Substitutions in an antibody Fv against an Enterococcus lactose-specific EIIA protein

The target was the PTS system lactose-specific EIIA component from Enterococcus: MMGFQIIGVAGDAFDYFFEGARLYLTDEKEAAEESIKAGQALLAQVHTLQTKLIQAEANEEEVPYSVIMSHAQDHLTIAISWGRYCELLLQGGNVHA

The starting Fv, numbered sequentially along each chain, was: VH: EVQLEQSGAELMKPGASVKISCKATGYTSRSFYMEWIKQRPGHSLEWIGEIFARINEVYYNEKVKGKVTFTADASSNTAYMQLSSLTSEDSAVYYCARTGPTHQYWGQGTTLTVSS VL: DIELTQSPATLSVTPGDSVSLSCRASQSVRKFVHWYQQKSHESPRLLIKYAKKLDSGIPSRFSGSGSGTDFTLSINSVETEDFGVYFCQQRDSKPLTFGGGTKLDIK

Folding the sequences together gives this model.
């Protein structure tokens, strides 16, 4: 159940970041910024959940493991990576000052 | 093509509560964002706030804090706005809108009349 | 909150005239301004995105310009279907805000 929620939210975040990058590369920088911000908002929610899972494991609490949860972590990692790439794009657009 | 269908007109008494719905059709399931706008007769548009439905993250304009509650049902692609403790100041047309980076869609509006 | 001041409040024109509508923000909103047309008893219609980008299906007689605090919507050769109320909206910071509107009337 939690794994499907992570996959869904991380997938949505990735879609926003990918669209943001596409918009940036086609010189639609305002629309790109809006798309990237939407991805960042979605990603922040899943980050909080992942942090709680890591803390539970560190405290030797039971943490569910499944193929779906492992797959969900892969989606989240991809979304995080693209979010960082989009941050660089927005910084690069501002370096000409 | 995305279309936003709002619930019908409401005639309410002061002090009551009302829930206005906004259903998206033609919508892909990639993301779900909705904003709400109020317009009193002869007045400008007033942004009420927004909801990211998948994460239930909301933002309310401070002017309406305590008055409105946004909810959503992602399985039916429907967003809701509940207004409480109605007064004549709440009589207006209420719009839902879905704004993306490159596209924007508006509902047809829901007229709320609050009279004693 | 960022205040948007639109001027003039009302503009009476004859079809074929060219007009410019002003929107001034109380602080910089960069290029994050949208323009809308609203006819009586209808939802607002998006015309211009991000100060200057024409929305799909909007006639080319509409154009937008500006950045920072001063923005302009121009209509080249007004047609009879263009009368109504025009609103600007800033989308740079929350809460999002609209201007008071400019009513375009037929003279």
């Amino acid at each position: 159940m939690m794994g499907f929620q992570i996959i869904g939210v991380a997938g949505d975040a990735f879609d926003y970041f990918f669209e943001g990058a596409r918009l940036y590369l086609t010189d639609e920088k305002e629309a790109a910024e809006e798309s990237i911000k939407a991805g960042q908002a979605l990603l922040a929610q899943v980050h909080t959940l992942q942090t709680k899972l890591i803390q539970a494991e560190a405290n030797e609490e039971e943490v569910p493991y499944s193929v779906i949860m492992s797959h969900a972590q892969d989606h989240l990692t991809i979304a995080i990576s693209w979010g960082r790439y989009c941050e660089l794009l927005l910084q690069g657009g501002n370096v000409h000052a | 093509e995305v279309q936003l269908e709002q619930s019908g007109a409401e005639l309410m008494k002061p002090g009551a509560s009302v829930k206005i719905s906004c259903k998206a059709t033609g919508y892909t399931s990639r993301s779900f964002y909705m904003e709400w706008i109020k317009q009193r007769p002869g007045h400008s548009l007033e942004w009420i706030g927004e909801i990211f439905a998948r994460i239930n993250e909301v933002y309310y304009n401070e002017k309406v804090k305590g008055k409105v509650t946004f909810t959503a049902d992602a399985s039916s692609n429907t967003a809701y706005m509940q207004l409480s403790s109605l007064t004549s100041e709440d009589s207006a047309v209420y719009y839902c809108a879905r704004t993306g980076p490159t596209h924007q869609y508006w509902g047809q509006g829901t007229t709320l009349t609050v009279s004693s | 909150d960022i205040e948007l001041t639109q001027s003039p409040a009302t503009l009476s024109v004859t079809p074929g005239d060219s007009v410019s509508l002003s929107c001034r923000a109380s602080q910089s909103v960069r290029k994050f301004v949208h323009w809308y047309q609203q006819k009586s008893h209808e939802s607002p219609r998006l015309l211009i995105k991000y100060a200057k980008k024409l929305d799909s299906g909007i006639p080319s007689r509409f154009s937008g310009s500006g950045s920072g605090t001063d923005f302009t919507l121009s209509i080249n050769s007004v047609e009879t279907e263009d009368f109504g109320v025009y609103f600007c909206q800033q989308r740079d910071s929350k809460p999002l805000t609209f201007g008071g509107g400019t009513k375009l009337d037929i003279k």

Every structure and binding effect described here was computed, and none was measured.

The first mutant combined heavy F52N and E57Q in CDR-H2 and was predicted to bind more tightly than the starting design. Heavy F52 had rested on target A38 and A41, whereas the asparagine made no lasting contact, and heavy position 57 made none before or after. Elsewhere, heavy P101 gained target E34 and heavy I55 lost target V9. These contacts do not readily explain the gain, though removing a negative charge may have helped against this acidic surface. Both substitutions went into the baseline.

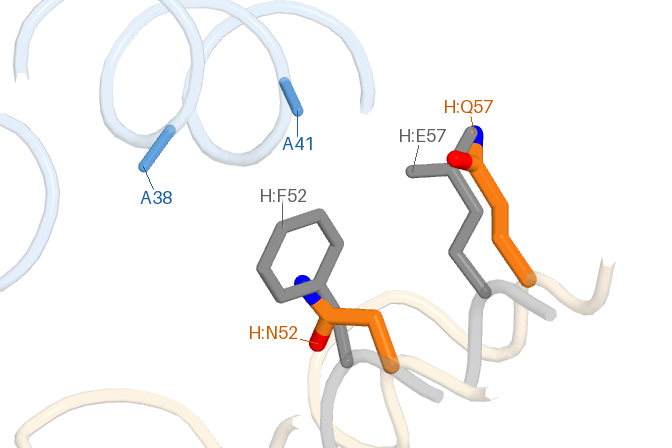
Heavy F52N and E57Q with target A38 and A41, showing old side chains in gray, new ones in orange and target residues in blue. The close-ups each come from a single predicted structure, whose polar contacts are dashed; the description keeps to bonds found in a majority of the models.

Heavy I55R, in CDR-H2, was predicted to bind much more weakly than the baseline. The isoleucine had lain against target L42 and Q45, with a backbone hydrogen bond to Q45. The mutant could not be placed reliably, but a long, charged side chain was probably a poor partner for the leucine. The isoleucine stayed.

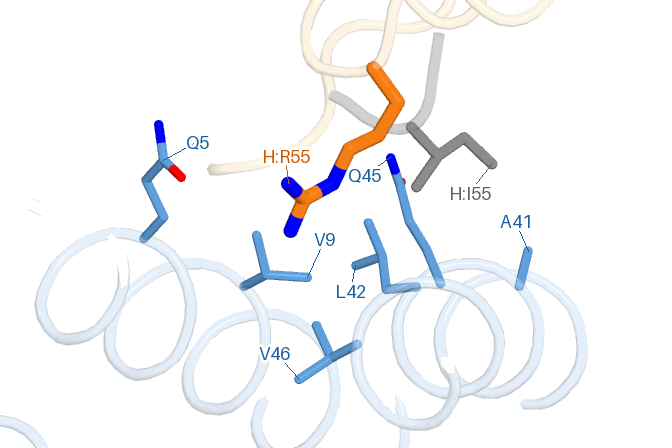
Heavy I55R laid onto the earlier pose, with target Q5, V9, A41, L42, Q45 and V46.

With heavy R54Y, in the same loop, predicted binding was far weaker. The arginine had formed a salt bridge with target D12, and no dependable complex emerged without it. Tyrosine can form hydrogen bonds but has no positive charge, so losing that ion pair was a likely cause.

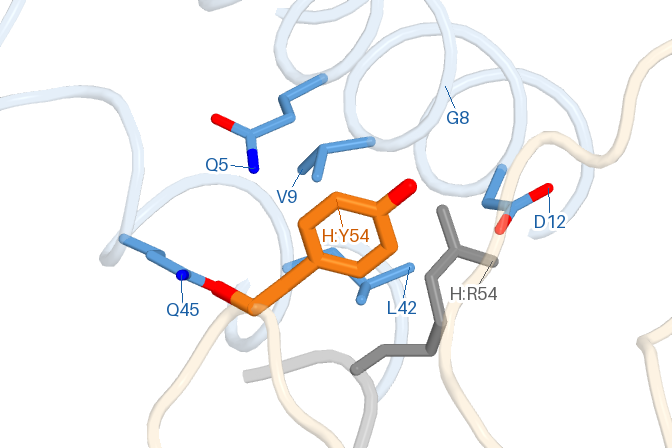
Heavy R54Y with target Q5, G8, V9, D12, L42 and Q45.

Light K31L, in CDR-L1, was computed to bind much more weakly. The lysine had leaned on target E30, and the mutant's binding position was uncertain. Leucine offers hydrocarbon without the terminal amine, which suggests that charge or polarity mattered beside this glutamate even without a salt bridge.

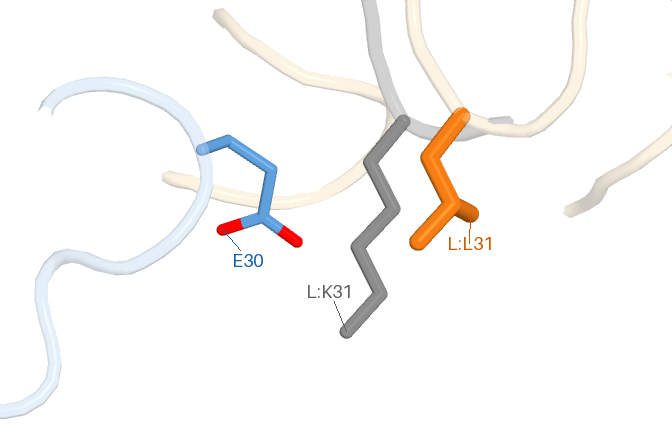
Light K31L with target E30.

Pairing heavy R30V in CDR-H1 with heavy R54Y gave far weaker predicted binding. In the baseline, heavy R30 lay against target D12 and D15 while heavy R54 paired with D12. The mutant removed both positive charges from these aspartates and had no trustworthy pose. Since R54Y alone had already been very costly, this said little about the valine.

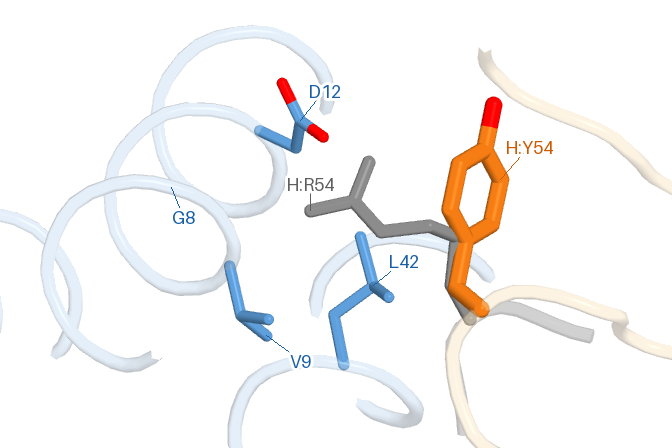
Heavy R54Y laid onto the earlier pose, with target G8, V9, D12 and L42.

A mutant carrying heavy R54S and light Y50I was predicted to bind much more weakly. Serine could not keep the salt bridge to target D12, and isoleucine replaced the broad CDR-L2 ring that had covered target E30, A31 and E34. Either loss could have been responsible, and the new contacts were too uncertain to read.

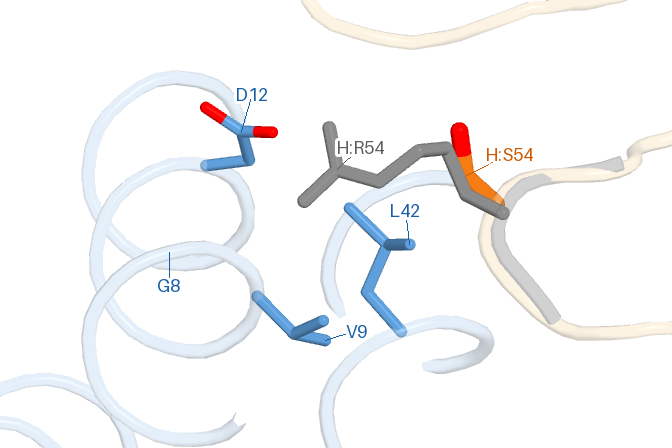
Heavy R54S superimposed on the earlier pose, with target G8, V9, D12 and L42.

Heavy S29R, in CDR-H1, was predicted to bind more tightly. The serine had made no persistent contact, and the arginine only grazed target D12. So slight a contact hardly explains the result, although longer-range attraction to the acidic helix may have contributed. The substitution joined the baseline.

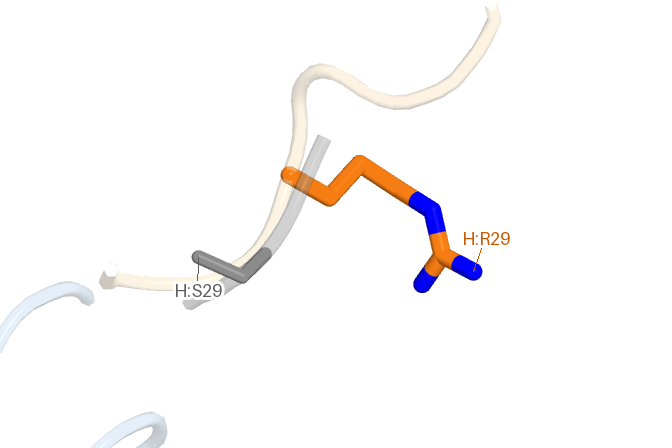
Heavy S29R with the old binder laid onto the new pose and no target residue close enough to draw.

Heavy S31F together with heavy P101Y weakened predicted binding sharply. Heavy S31 in CDR-H1 had just brushed target Y16, while heavy P101 in CDR-H3 had nestled among target Y16, A31, E34 and S35. The mutant found no convincing fit. Aromatic rings may have crowded spaces suited to small residues, but their effects could not be separated.

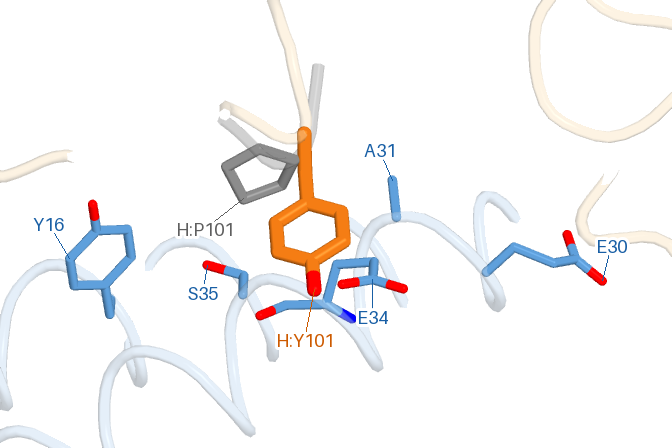
Heavy P101Y laid onto the earlier pose, with target Y16, E30, A31, E34 and S35.

The mutant with heavy R29K and S31R was predicted to bind more weakly. The lysine lost the faint contact with target D12, while heavy R31 traded a light touch on target Y16 for a salt bridge to D15. Heavy R30 also gained a bridge to target D12, but light K53 lost its own to target E28. New ion pairs on one side may have come at the expense of fit on the other, and the baseline was kept.

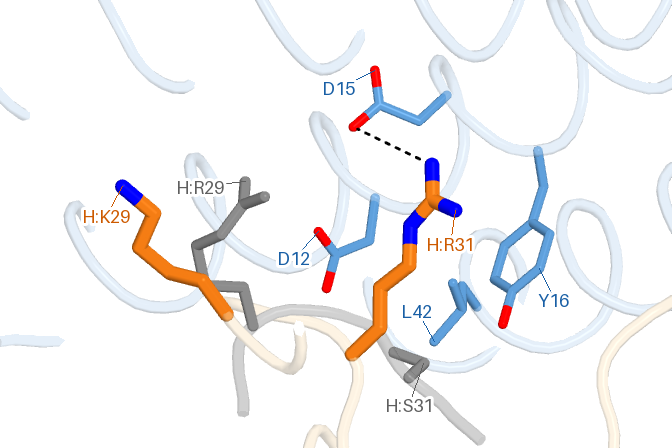
Heavy S31R and R29K with target D12, D15, Y16 and L42.

Heavy N52F with V58T, both in CDR-H2, tightened predicted binding. Where the asparagine had been unengaged, the restored phenylalanine settled against target Y16, A38, A41 and L42, a largely nonpolar patch that suits a ring. Heavy position 58 had no stable contact as either residue. In CDR-H1, heavy R29 now lay along target Y16 and formed a salt bridge with E19, and heavy S31 closed onto target D12.

Better packing is a plausible explanation, but phenylalanine cannot take sole credit, because the threonine came with it and an earlier mutant had improved while losing this ring. Its value may have depended on the surrounding sequence. Both substitutions were carried forward.

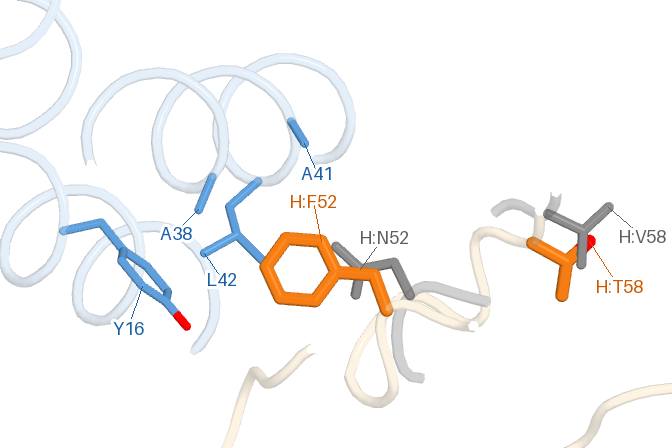
Heavy N52F and V58T with target Y16, A38, A41 and L42.

Heavy S31E plus P101L was expected to bind far more weakly than this baseline. Heavy S31 had by now made backbone hydrogen bonds with target D12 and Y16, a side-chain hydrogen bond to D12, and close contact with D12 and L42. Heavy P101 had sat on target A31, E34 and S35. No reliable structure resulted, but glutamate would plausibly repel target D12, and leucine would add bulk while removing proline's restraint on the loop.

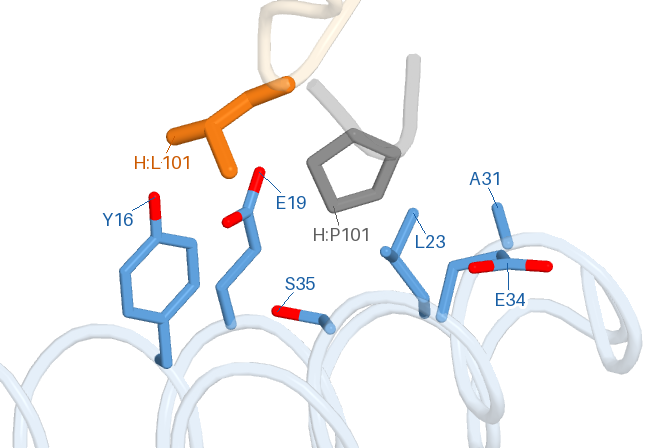
Heavy P101L laid onto the earlier pose, with target Y16, E19, L23, A31, E34 and S35.

For heavy R29H with P101Y, the prediction was much weaker binding. Histidine is shorter than arginine and mostly neutral, so it was unlikely to keep the bridge to target E19. Tyrosine again may have been too large for the proline's place against target A31, E34 and S35. Both ideas remained inferences, since the mutant could not be positioned with confidence.

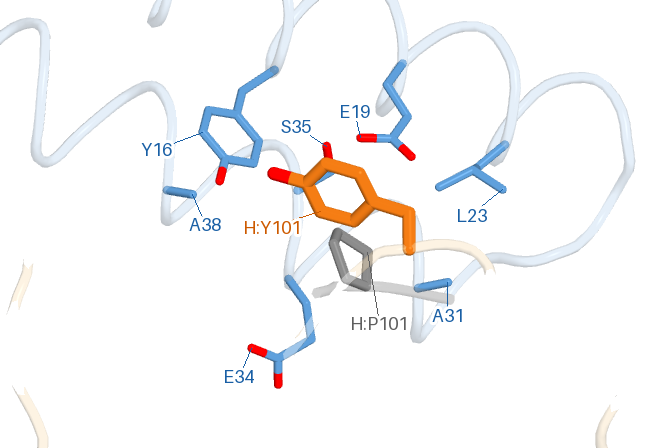
Heavy P101Y superimposed on the earlier pose, with target Y16, E19, L23, A31, E34, S35 and A38.

Combining heavy S31P with light F32K made modelled binding far weaker and left the pose unresolved. Proline lacks serine's hydroxyl and backbone NH, so it could have disrupted the hydrogen bonding around target D12 and Y16. Light F32 in CDR-L1 had spread across target E30, E33 and E34. Lysine matched their charge but lacked a flat face to lay against their carbon chains.

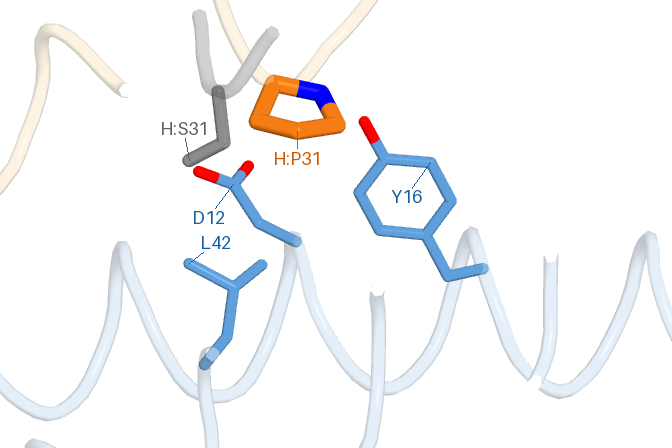
Heavy S31P with target D12, Y16 and L42.

Heavy R29S and S31T together were predicted to bind much more weakly. Serine at heavy 29 gave up target Y16 and the E19 salt bridge. The threonine touched target Y16 but lost the hydrogen bonds of heavy S31, perhaps because its extra methyl displaced the loop. Heavy F52 also lost target A41, and heavy P101 exchanged target E34 for L23. A new bridge from heavy R30 to target D15 and added packing of heavy R54 on target D12 did not compensate.

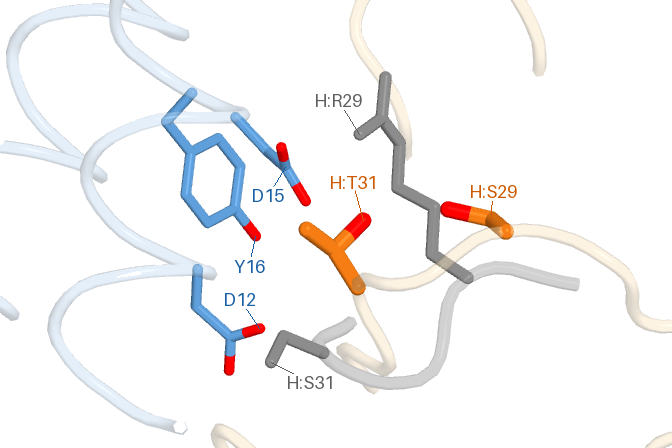
Heavy S31T and R29S with target D12, D15 and Y16, the old binder laid onto the new pose.

Heavy T102V in CDR-H3, made with light F32Y, gave far weaker computed binding. Valine kept the threonine's contact with target L23. The tyrosine stayed on target E30 and E34 and hydrogen bonded to E33 instead of packing against it, while heavy P101 lost target E34. These modest shifts do not account for so large a drop.

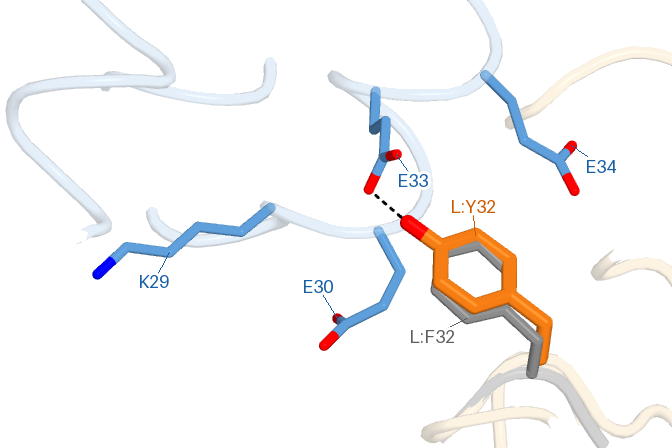
Light F32Y with target K29, E30, E33 and E34.

The heavy Y33F and light Y50K mutant was predicted to bind much more weakly. Heavy Y33 in CDR-H1 had touched target A38, and light Y50 had covered target E30, A31 and E34. There was no credible new pose to compare. As with light Y50I, losing the ring may have hurt, even with a complementary charge in its place, though the missing hydroxyl at heavy 33 could also have mattered.

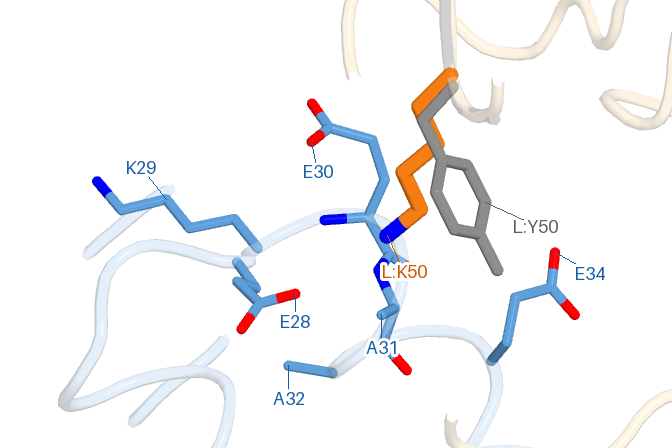
Light Y50K laid onto the earlier pose, with target E28, K29, E30, A31, A32 and E34.

Heavy R29Y with F52M left predicted binding about unchanged. The tyrosine kept neither of the arginine's contacts with target Y16 and E19, while methionine held target A38 and L42 but lost Y16 and A41. A flexible nonpolar side chain could apparently serve on this patch, and the E19 bridge was dispensable in this combination. The contacts do not show what offset the losses, and the baseline was retained.

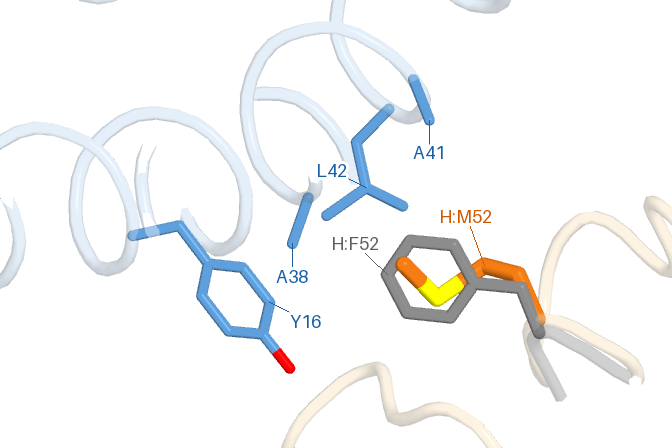
Heavy F52M with target Y16, A38, A41 and L42.

The best design overall carried heavy S29R, E57Q and V58T, with heavy F52 restored. It was predicted to bind much more tightly than the start, with moderate confidence in its modelled interface.

Its sequence was: VH: EVQLEQSGAELMKPGASVKISCKATGYTRRSFYMEWIKQRPGHSLEWIGEIFARINQTYYNEKVKGKVTFTADASSNTAYMQLSSLTSEDSAVYYCARTGPTHQYWGQGTTLTVSS VL: DIELTQSPATLSVTPGDSVSLSCRASQSVRKFVHWYQQKSHESPRLLIKYAKKLDSGIPSRFSGSGSGTDFTLSINSVETEDFGVYFCQQRDSKPLTFGGGTKLDIK

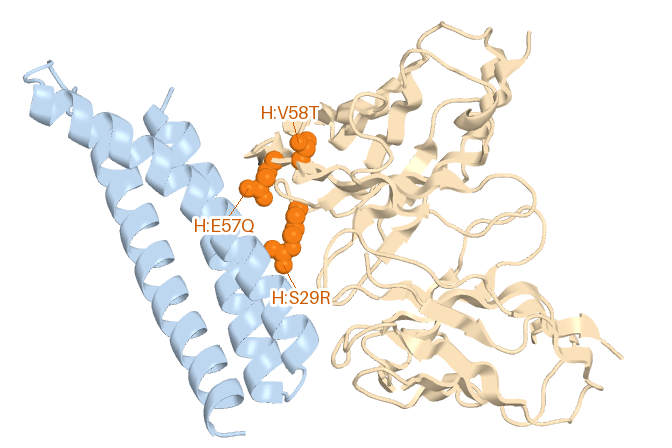
The whole final complex, with the target pale blue, the binder pale orange and side chains that differ from the start as orange spheres.

The predictions favored a binder that met this acidic helical surface with well-placed positive charges and covered its nonpolar patch. Single substitutions gave the clearest support for arginine at heavy 54 against target D12, lysine at light 31 beside target E30, and nonpolar isoleucine at heavy 55 against target L42. Arginine also beat serine at heavy 29, although its eventual bridge to target E19 was not essential. Light R30 and K53 added untested salt bridges to target E33 and E28, with light R30 also near the like charge of target K37.

Paired substitutions gave less direct support for a small, hydrogen-bonding serine at heavy 31, a compact proline at heavy 101, and phenylalanine or methionine at heavy 52 over target A38 and L42. They also favored keeping the rings of light F32 and Y50 across target E30 and E34. The things to avoid, by these predictions, were added bulk at heavy 31 or 101, charged residues in place of the packing side chains at heavy 55, light 32 or light 50, and trading an existing fit for a new salt bridge or hydrogen bond.